# A nanobody against NADH dehydrogenase assembly factor 3

One loop glutamate on the target meets the starting nanobody through a backbone hydrogen bond, side-chain packing and a salt bridge. The target is NADH dehydrogenase [ubiquinone] 1 alpha subcomplex assembly factor 3. All structures and outcomes here are computed, and none has experimental confirmation.

Target sequence: MQKEQHSEAVIYSYSPQGFNIDGNRVIGPCAVIPPAILQWNVGSFTDITIESLALFYMLEPRIEMLVLGTGGRVERIDAEAIAFLRKKGIAVEVQDTANACATFNFLSSERRIVAAGLIPPPISTALE

Starting nanobody: EVQLVESGGGVVQPGGSLRLSCAASGFTFSSYAMAWYRQAAGIERELIASILSGGWFLYVDSVKGRFTISRDNSENTMYLQMNSLRAEDTGLYYCARFKLFSSRPDYWGQGTLVTVSS

Predicted starting complex, target first:
């Protein structure tokens, strides 16, 4: 018997190649709309626009919150896009991807109507 | 073999209604997100509605409130109820299946023509 849909999406791990979500290997940037998991057509935080966010604000029923993971560090998102989502009644949290995964898992476990847009973090190149 | 077969298109006056059907075969229907696209003459296909797992529906603004997407997993059929039709809704309507874990179609139907004429 399937578990309740409200509590099923857990992000187990992430890497430069993608994510392990509920035991599924997801390659590249993704949209998590529990229980649905979709490829998200953004390559970097600069591709996050009103247009690329359509997947989230066109949903019925409306999500309460969108958590955005911008990669290896938190990045500034187009203010017009953020304002557009907020005008649609969607709260937006912008974080680096590691923190975004933790925030999403917490909110999902609290049975919040939450989705995530996640960009894989880069491989560290500082000291190899 | 994956097959998607649309039906229910036709000619209707503005303000009228049509119901499109997409009969699916050759795959586990309930496991896949499905979508309706439309193509007006000389324009690329555009997504108009999707139905995802978990009870999520996606509509573009131009059809929101007028069109309703649905699916019947026991009949392997997706539907599009189109109300308050307008001349700009004229076009070829395609059923599409998304790849698993993707927002990109991997299979298409042949299309069914909807003509809204004044």
């Amino acid at each position: 018997m399937q578990k309740e849909q409200h509590s099923e999406a857990v992000i187990y791990s992430y890497s430069p190649q993608g994510f392990n979500i509920d035991g599924n290997r997801v390659i590249g940037p993704c949209a998590v709309i529990p229980p649905a998991i979709l490829q998200w057509n953004v390559g970097s935080f600069t591709d996050i626009t009103i247009e690329s966010l359509a997947l989230f604000y066109m949903l019925e029923p409306r999500i309460e919150m969108l958590v955005l993971g911008t990669g290896g560090r938190v990045e500034r998102i187009d203010a017009e896009a953020i304002a557009f989502l907020r005008k649609k009644g969607i709260a937006v949290e912008v974080q680096d991807t590691a923190n975004a995964c933790a925030t999403f898992n917490f909110l999902s476990s609290e049975r919040r109507i939450v989705a995530a847009g996640l960009i894989p973090p880069p491989i560290s190149t500082a000291l190899e | 073999e994956v097959q998607l077969v649309e039906s229910g298109g036709g000619v209707v006056q503005p303000g009228g209604s049509l119901r499109l059907s997409c009969a699916a075969s050759g795959f586990t229907f309930s496991s896949y997100a499905m979508a309706w696209y439309r193509q007006a003459a000389g324009i690329e296909r555009e997504l108009i509605a999707s139905i995802l797992s978990g009870g999520w529906f996606l509509y573009v603004d131009s059809v929101k409130g007028r069109f309703t997407i649905s699916r019947d997993n026991s009949e392997n059929t997706m539907y599009l109820q189109m109300n308050s039709l307008r001349a700009e809704d004229t076009g070829l309507y395609y059923c599409a299946r998304f790849k698993l874990f993707s927002s990109r179609p991997d299979y298409w139907g042949q299309g069914t023509l909807v003509t809204v004429s004044s």

Numbering is sequential along each chain and follows no antibody scheme. The glutamate is target Glu60, contacted by binder Phe57, Tyr59 and Lys64. In the binder's CDR2 loop, Trp56 and Leu58 cover nearby hydrophobic residues, while Phe101 in CDR3 lies along a target strand. Each candidate makes one change to the baseline, the best design so far.

## The CDR3 strand contact

The predicted binding call for Phe101→Asp is no change. The ring's packing against target Asn24 and Ile37 disappears, along with a backbone hydrogen bond to Gln39, and binder Leu52 loses its packing too. New contacts elsewhere, including a salt bridge from binder Asp61 to target Lys88, may compensate. The baseline keeps Phe101.

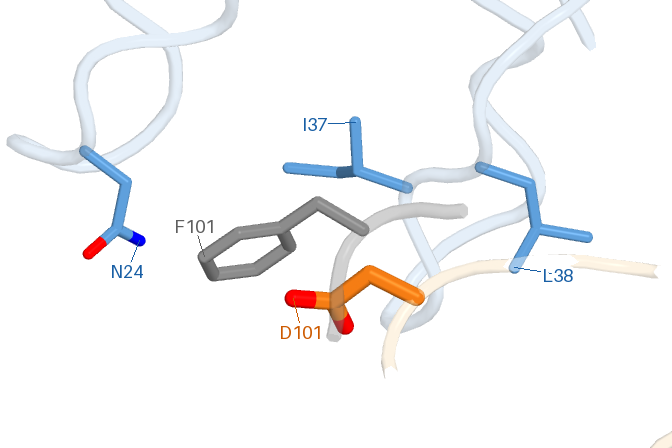
Phe101→Asp, with the old side chain in gray, the new one in orange, and target Asn24, Ile37 and Leu38 in blue. Dashes in these pictures mark polar contacts in a single prediction; the text counts only contacts that most of the models share.

Under Ser102→Thr, modelled binding is essentially unaffected. Either CDR3 side chain only grazes target Ile37, Leu38 and Gln39, so the added methyl group apparently finds little to do. Serine stays.

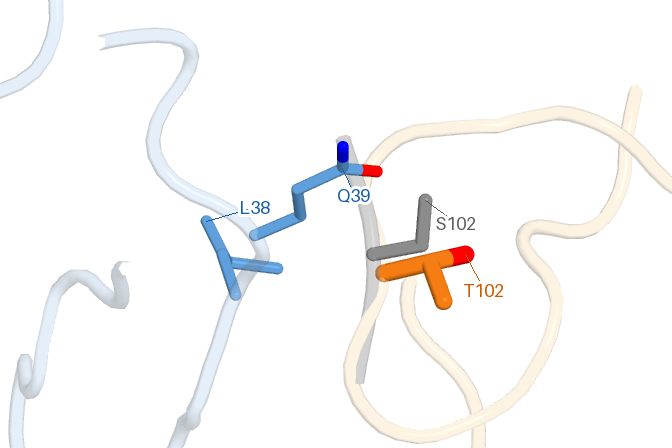
Ser102→Thr beside target Leu38 and Gln39.

## CDR2 and the Glu60 loop

Let's talk about Gly55→Asp in CDR2. It leaves predicted binding about the same. Glycine lies at the fringe of target Glu60 and Pro61, and aspartate adds only a glancing contact with Gln5. The change is not carried forward.

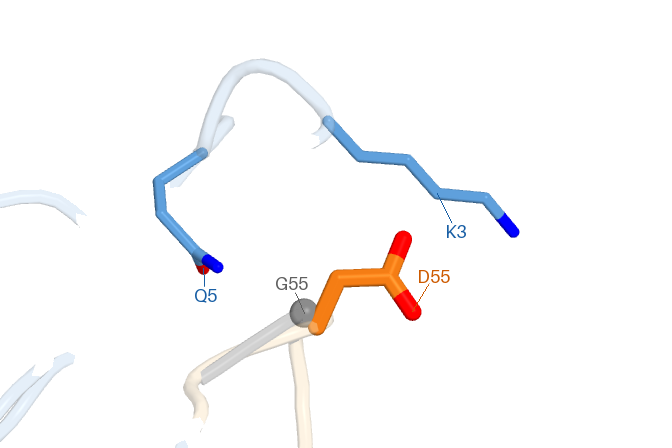
Gly55→Asp near target Lys3 and Gln5.

With Phe57→Lys, the binder is expected to bind more tightly. The backbone hydrogen bond to target Glu60 survives, although the ring's packing is lost. Binder Leu52, Trp56 and Leu58 gain contacts with target Ile33, Ile113 and Leu59, respectively. A positive charge plausibly suits the nearby glutamate, though Lys57 shows no salt bridge. This candidate becomes the baseline.

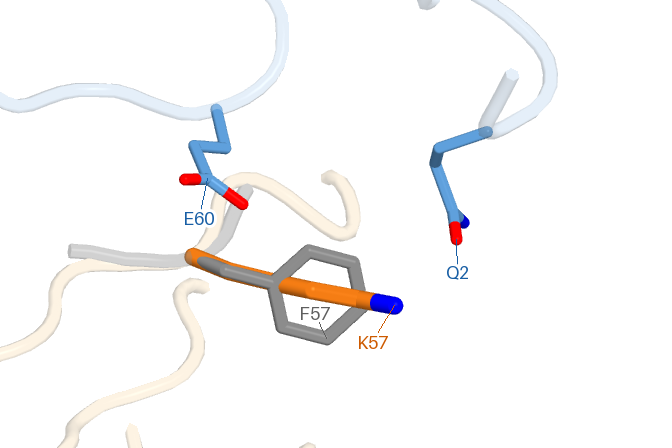
Phe57→Lys with target Gln2 and Glu60.

The Gly54→His candidate looks like a large step backward in the prediction. Glycine only brushes target Gln5 and Pro35, yet with histidine the binder cannot be placed reliably. This part of CDR2 may need glycine's small size or backbone freedom, and the baseline retains it.

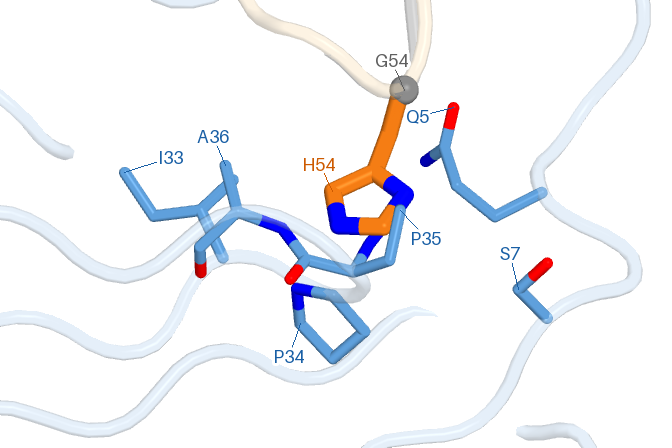
Gly54→His laid onto the baseline's pose, near target Gln5, Pro34 and Pro35.

The computed call for Gly55→Ser is a large loss. Glycine has only marginal contact with target Gln5 and Glu60, and the serine variant has no dependable binding geometry. Since aspartate is tolerated on the starting design, the contacts do not explain this result. Gly55 remains.

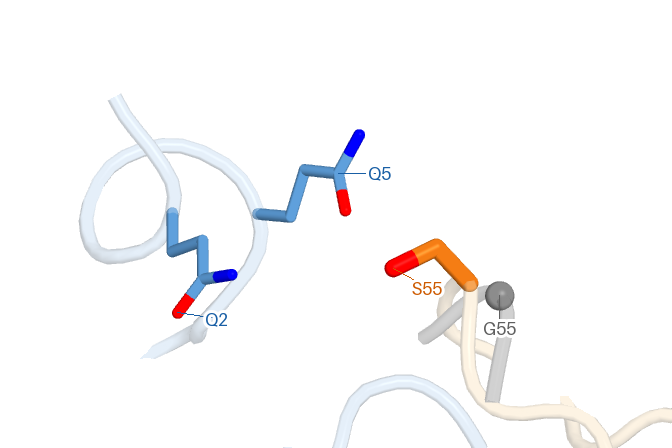
Gly55→Ser near target Gln2 and Gln5.

## The hydrophobic surface under CDR2 and CDR3

Under Phe101→Met, predicted binding is far worse. The baseline ring rests against target Asn24, Val26 and Ile37, with the backbone bonded to Gln39, whereas methionine leaves the complex uncertain. Losing the ring cannot be the whole explanation, given the neutral aspartate result on the earlier baseline. Phenylalanine stays.

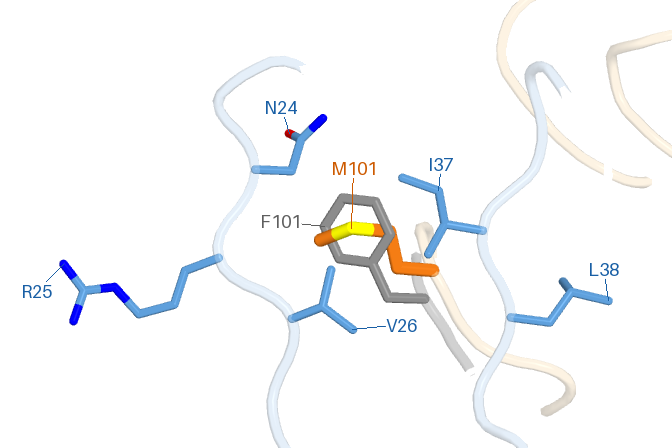
Phe101→Met with target Asn24, Val26 and Ile37.

Let's consider Leu58→Asp. It severely hurts modelled binding and is set aside. This CDR2 leucine covers target Leu55 and Met58 on a helix, plus the adjoining Leu59. The aspartate variant has no trustworthy placement, probably because burying a charge against these nonpolar side chains is costly.

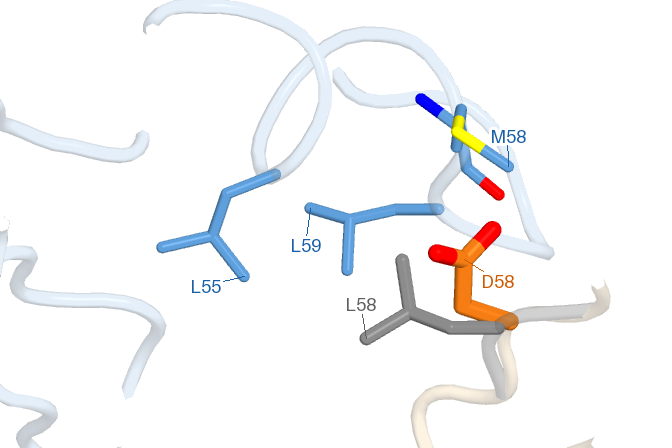
Leu58→Asp laid onto the baseline's pose, beside target Leu55, Met58 and Leu59.

With Ser53→Gln, tighter binding is expected. Serine in CDR2 scarcely reaches target Pro35 and Ala36, while glutamine settles against Ala36. The longer side chain seems to close a gap. Gln53 joins Lys57 in the baseline.

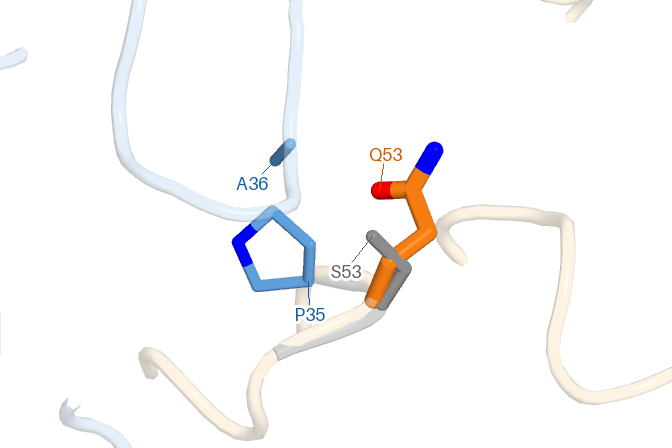
Ser53→Gln beside target Pro35 and Ala36.

The Trp56→Tyr candidate looks like a step backward for predicted binding. Tyrosine preserves packing with target Ile33, Leu59, Pro61 and Ile63, but loses Gln5, Ile113 and the hydrogen bond to the Pro34 backbone. Tryptophan's broader ring and its NH donor appear to fit better, and it is kept.

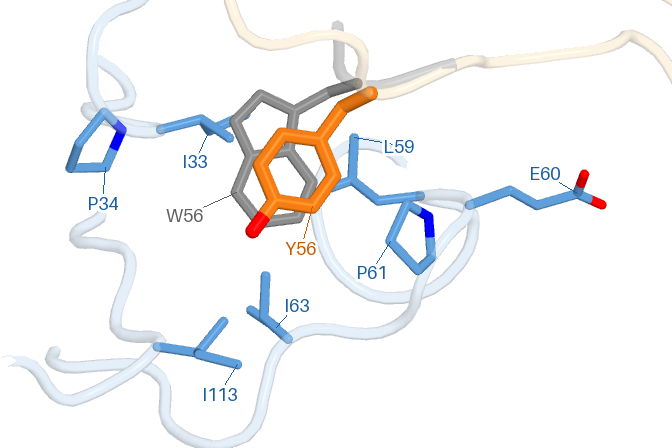
Trp56→Tyr among target Ile33, Pro34, Leu59, Pro61, Ile63 and Ile113.

The predicted call for Phe101→Gly is a large loss. Phenylalanine contacts target Asn24 and Ile37 and pairs with the Gln39 backbone, while glycine yields no convincing complex. Taken with methionine and aspartate, this suggests that reliance on the ring depends on the rest of the binder. The baseline stands.

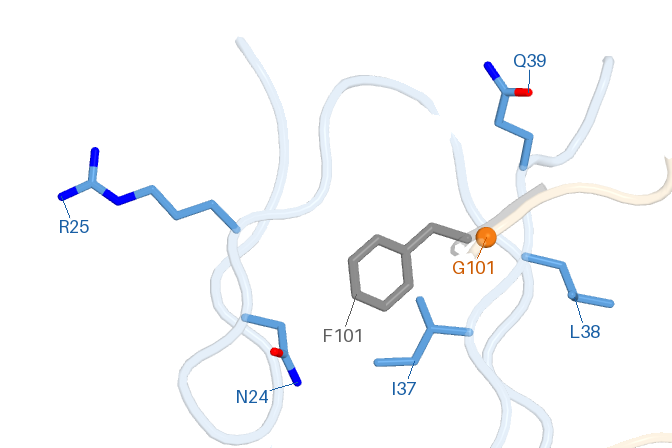
Phe101→Gly with target Asn24, Ile37 and Gln39.

## Along CDR2

Under Tyr59→Gly, computed binding is worse. Tyrosine lies against target Glu60, whereas glycine merely skims Met58. The missing ring surface, and perhaps a looser backbone, may account for the loss. Tyr59 is retained.

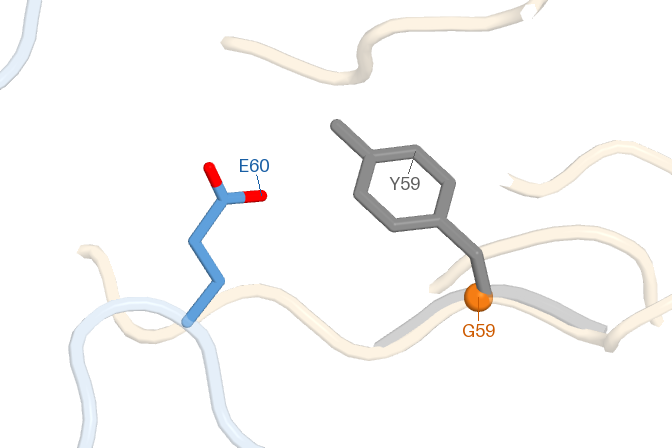
Tyr59→Gly beside target Glu60.

Let's turn to Gly54→Asp. It greatly weakens predicted binding and is dropped. Glycine sits just within reach of target Glu4, Gln5 and Pro35, and aspartate leaves the binder's position in doubt. Histidine and aspartate differ chemically but fare alike, which points to a restriction on space or backbone shape.

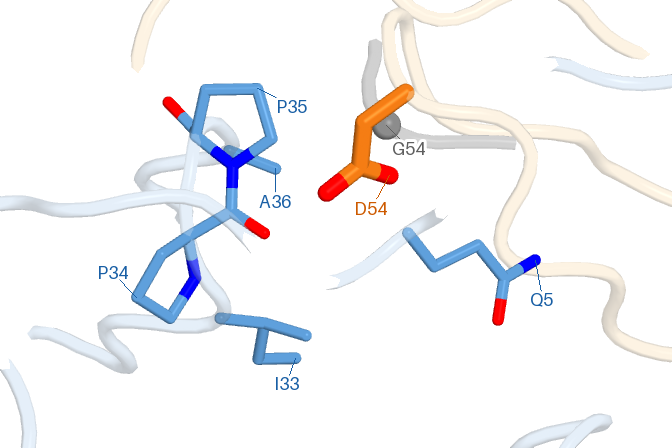
Gly54→Asp laid onto the baseline's pose, near target Gln5, Pro35 and Ala36.

With Lys57→Arg, the binder is expected to bind about as tightly. Arginine keeps the backbone hydrogen bond to target Glu60 and adds packing against it, without clear benefit. Either positive side chain seems to serve, and lysine stays.

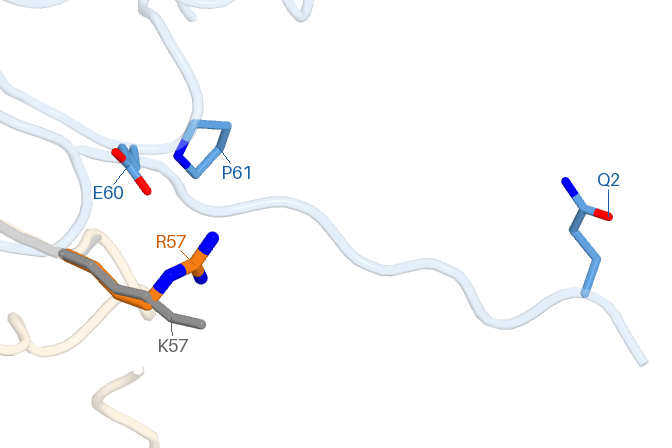
Lys57→Arg with target Gln2, Glu60 and Pro61.

The Trp56→Ser candidate looks like a major setback in the prediction. Serine gives up the ring's extensive packing and the hydrogen bond to target Pro34, making only faint contact with Ile33, Leu59 and Glu60. Added packing by binder Leu58 and Phe101 does not make up for it. The order of tryptophan, tyrosine and serine suggests that this patch rewards a large ring. Trp56 remains.

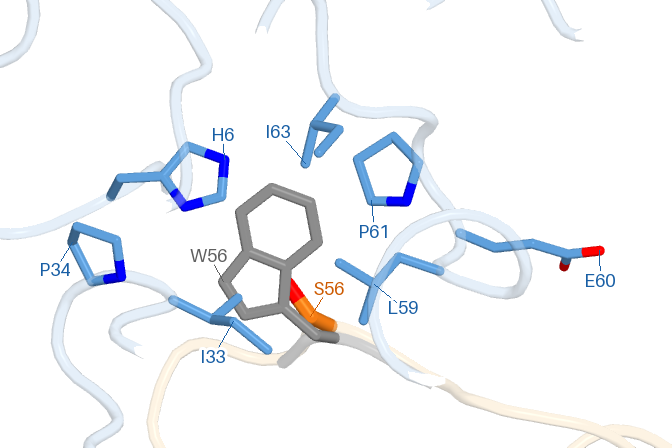
Trp56→Ser among target Ile33, Pro34, Leu59, Pro61 and Ile63.

The modelled call for Gly55→His is a loss. Both residues hardly engage target Glu60, so the contacts offer no explanation. The baseline keeps glycine.

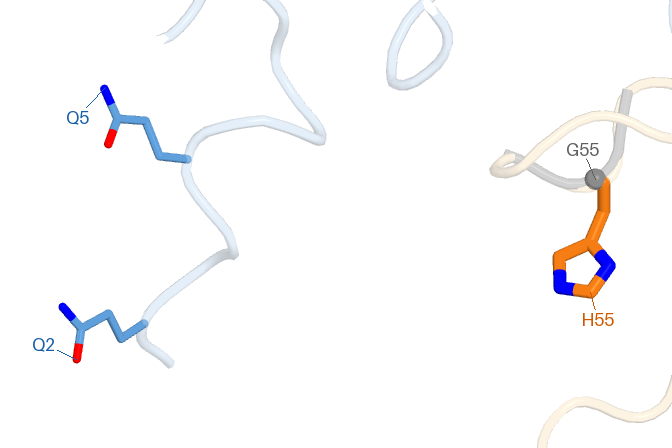
Gly55→His near target Gln2 and Gln5.

## CDR3 beside target Leu38

Under Ser103→Leu, predicted binding is far better. In the baseline, this CDR3 serine has no persistent contact with the target, while leucine rests against target Leu38. Pairing these nonpolar side chains probably shields more hydrophobic surface from water. The change is carried forward.

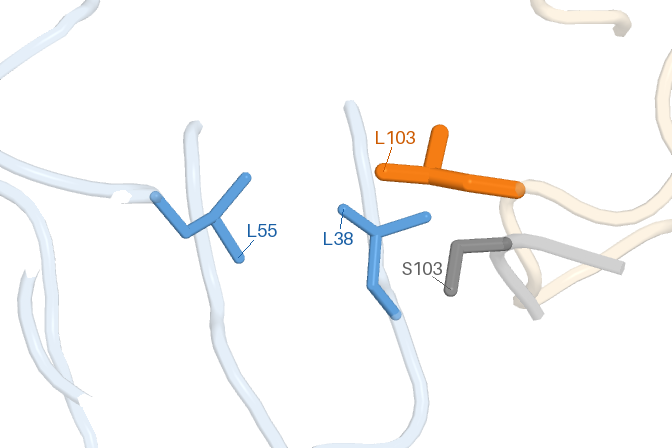
Ser103→Leu with target Leu38 and Leu55.

## The whole interface

The best design combines Ser53→Gln, Phe57→Lys and Ser103→Leu. It is predicted to bind far better than the start, and its interface is modelled with confidence.

Final nanobody: EVQLVESGGGVVQPGGSLRLSCAASGFTFSSYAMAWYRQAAGIERELIASILQGGWKLYVDSVKGRFTISRDNSENTMYLQMNSLRAEDTGLYYCARFKLFSLRPDYWGQGTLVTVSS

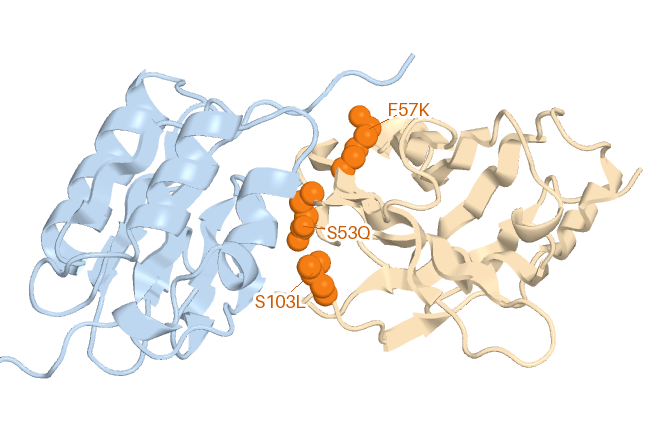
The final complex, with the target in pale blue, the binder in pale orange, and side chains that differ from the start as orange spheres.

The predictions favor a binder that covers the target's hydrophobic surface from both loops. In CDR2, that means tryptophan at 56, spanning target Ile33, Leu59, Pro61, Ile63 and Ile113 while hydrogen bonding to Pro34, and leucine at 58 against target Met58 and Leu59. In CDR3, it means leucine at 103 against target Leu38 and, at least in designs carrying Lys57, phenylalanine at 101 over target Asn24, Val26 and Ile37.

Around these anchors, the predictions favor glutamine at binder position 53 to reach target Ala36. Beside target Glu60, they prefer lysine or arginine at binder position 57 and tyrosine at 59. They disfavor shrinking binder Trp56, stripping the ring from Tyr59, putting an acid at 58, or replacing Gly54 with histidine or aspartate. Glycine is also the safest choice at 55, where substitutions range from neutral to severely harmful for predicted binding.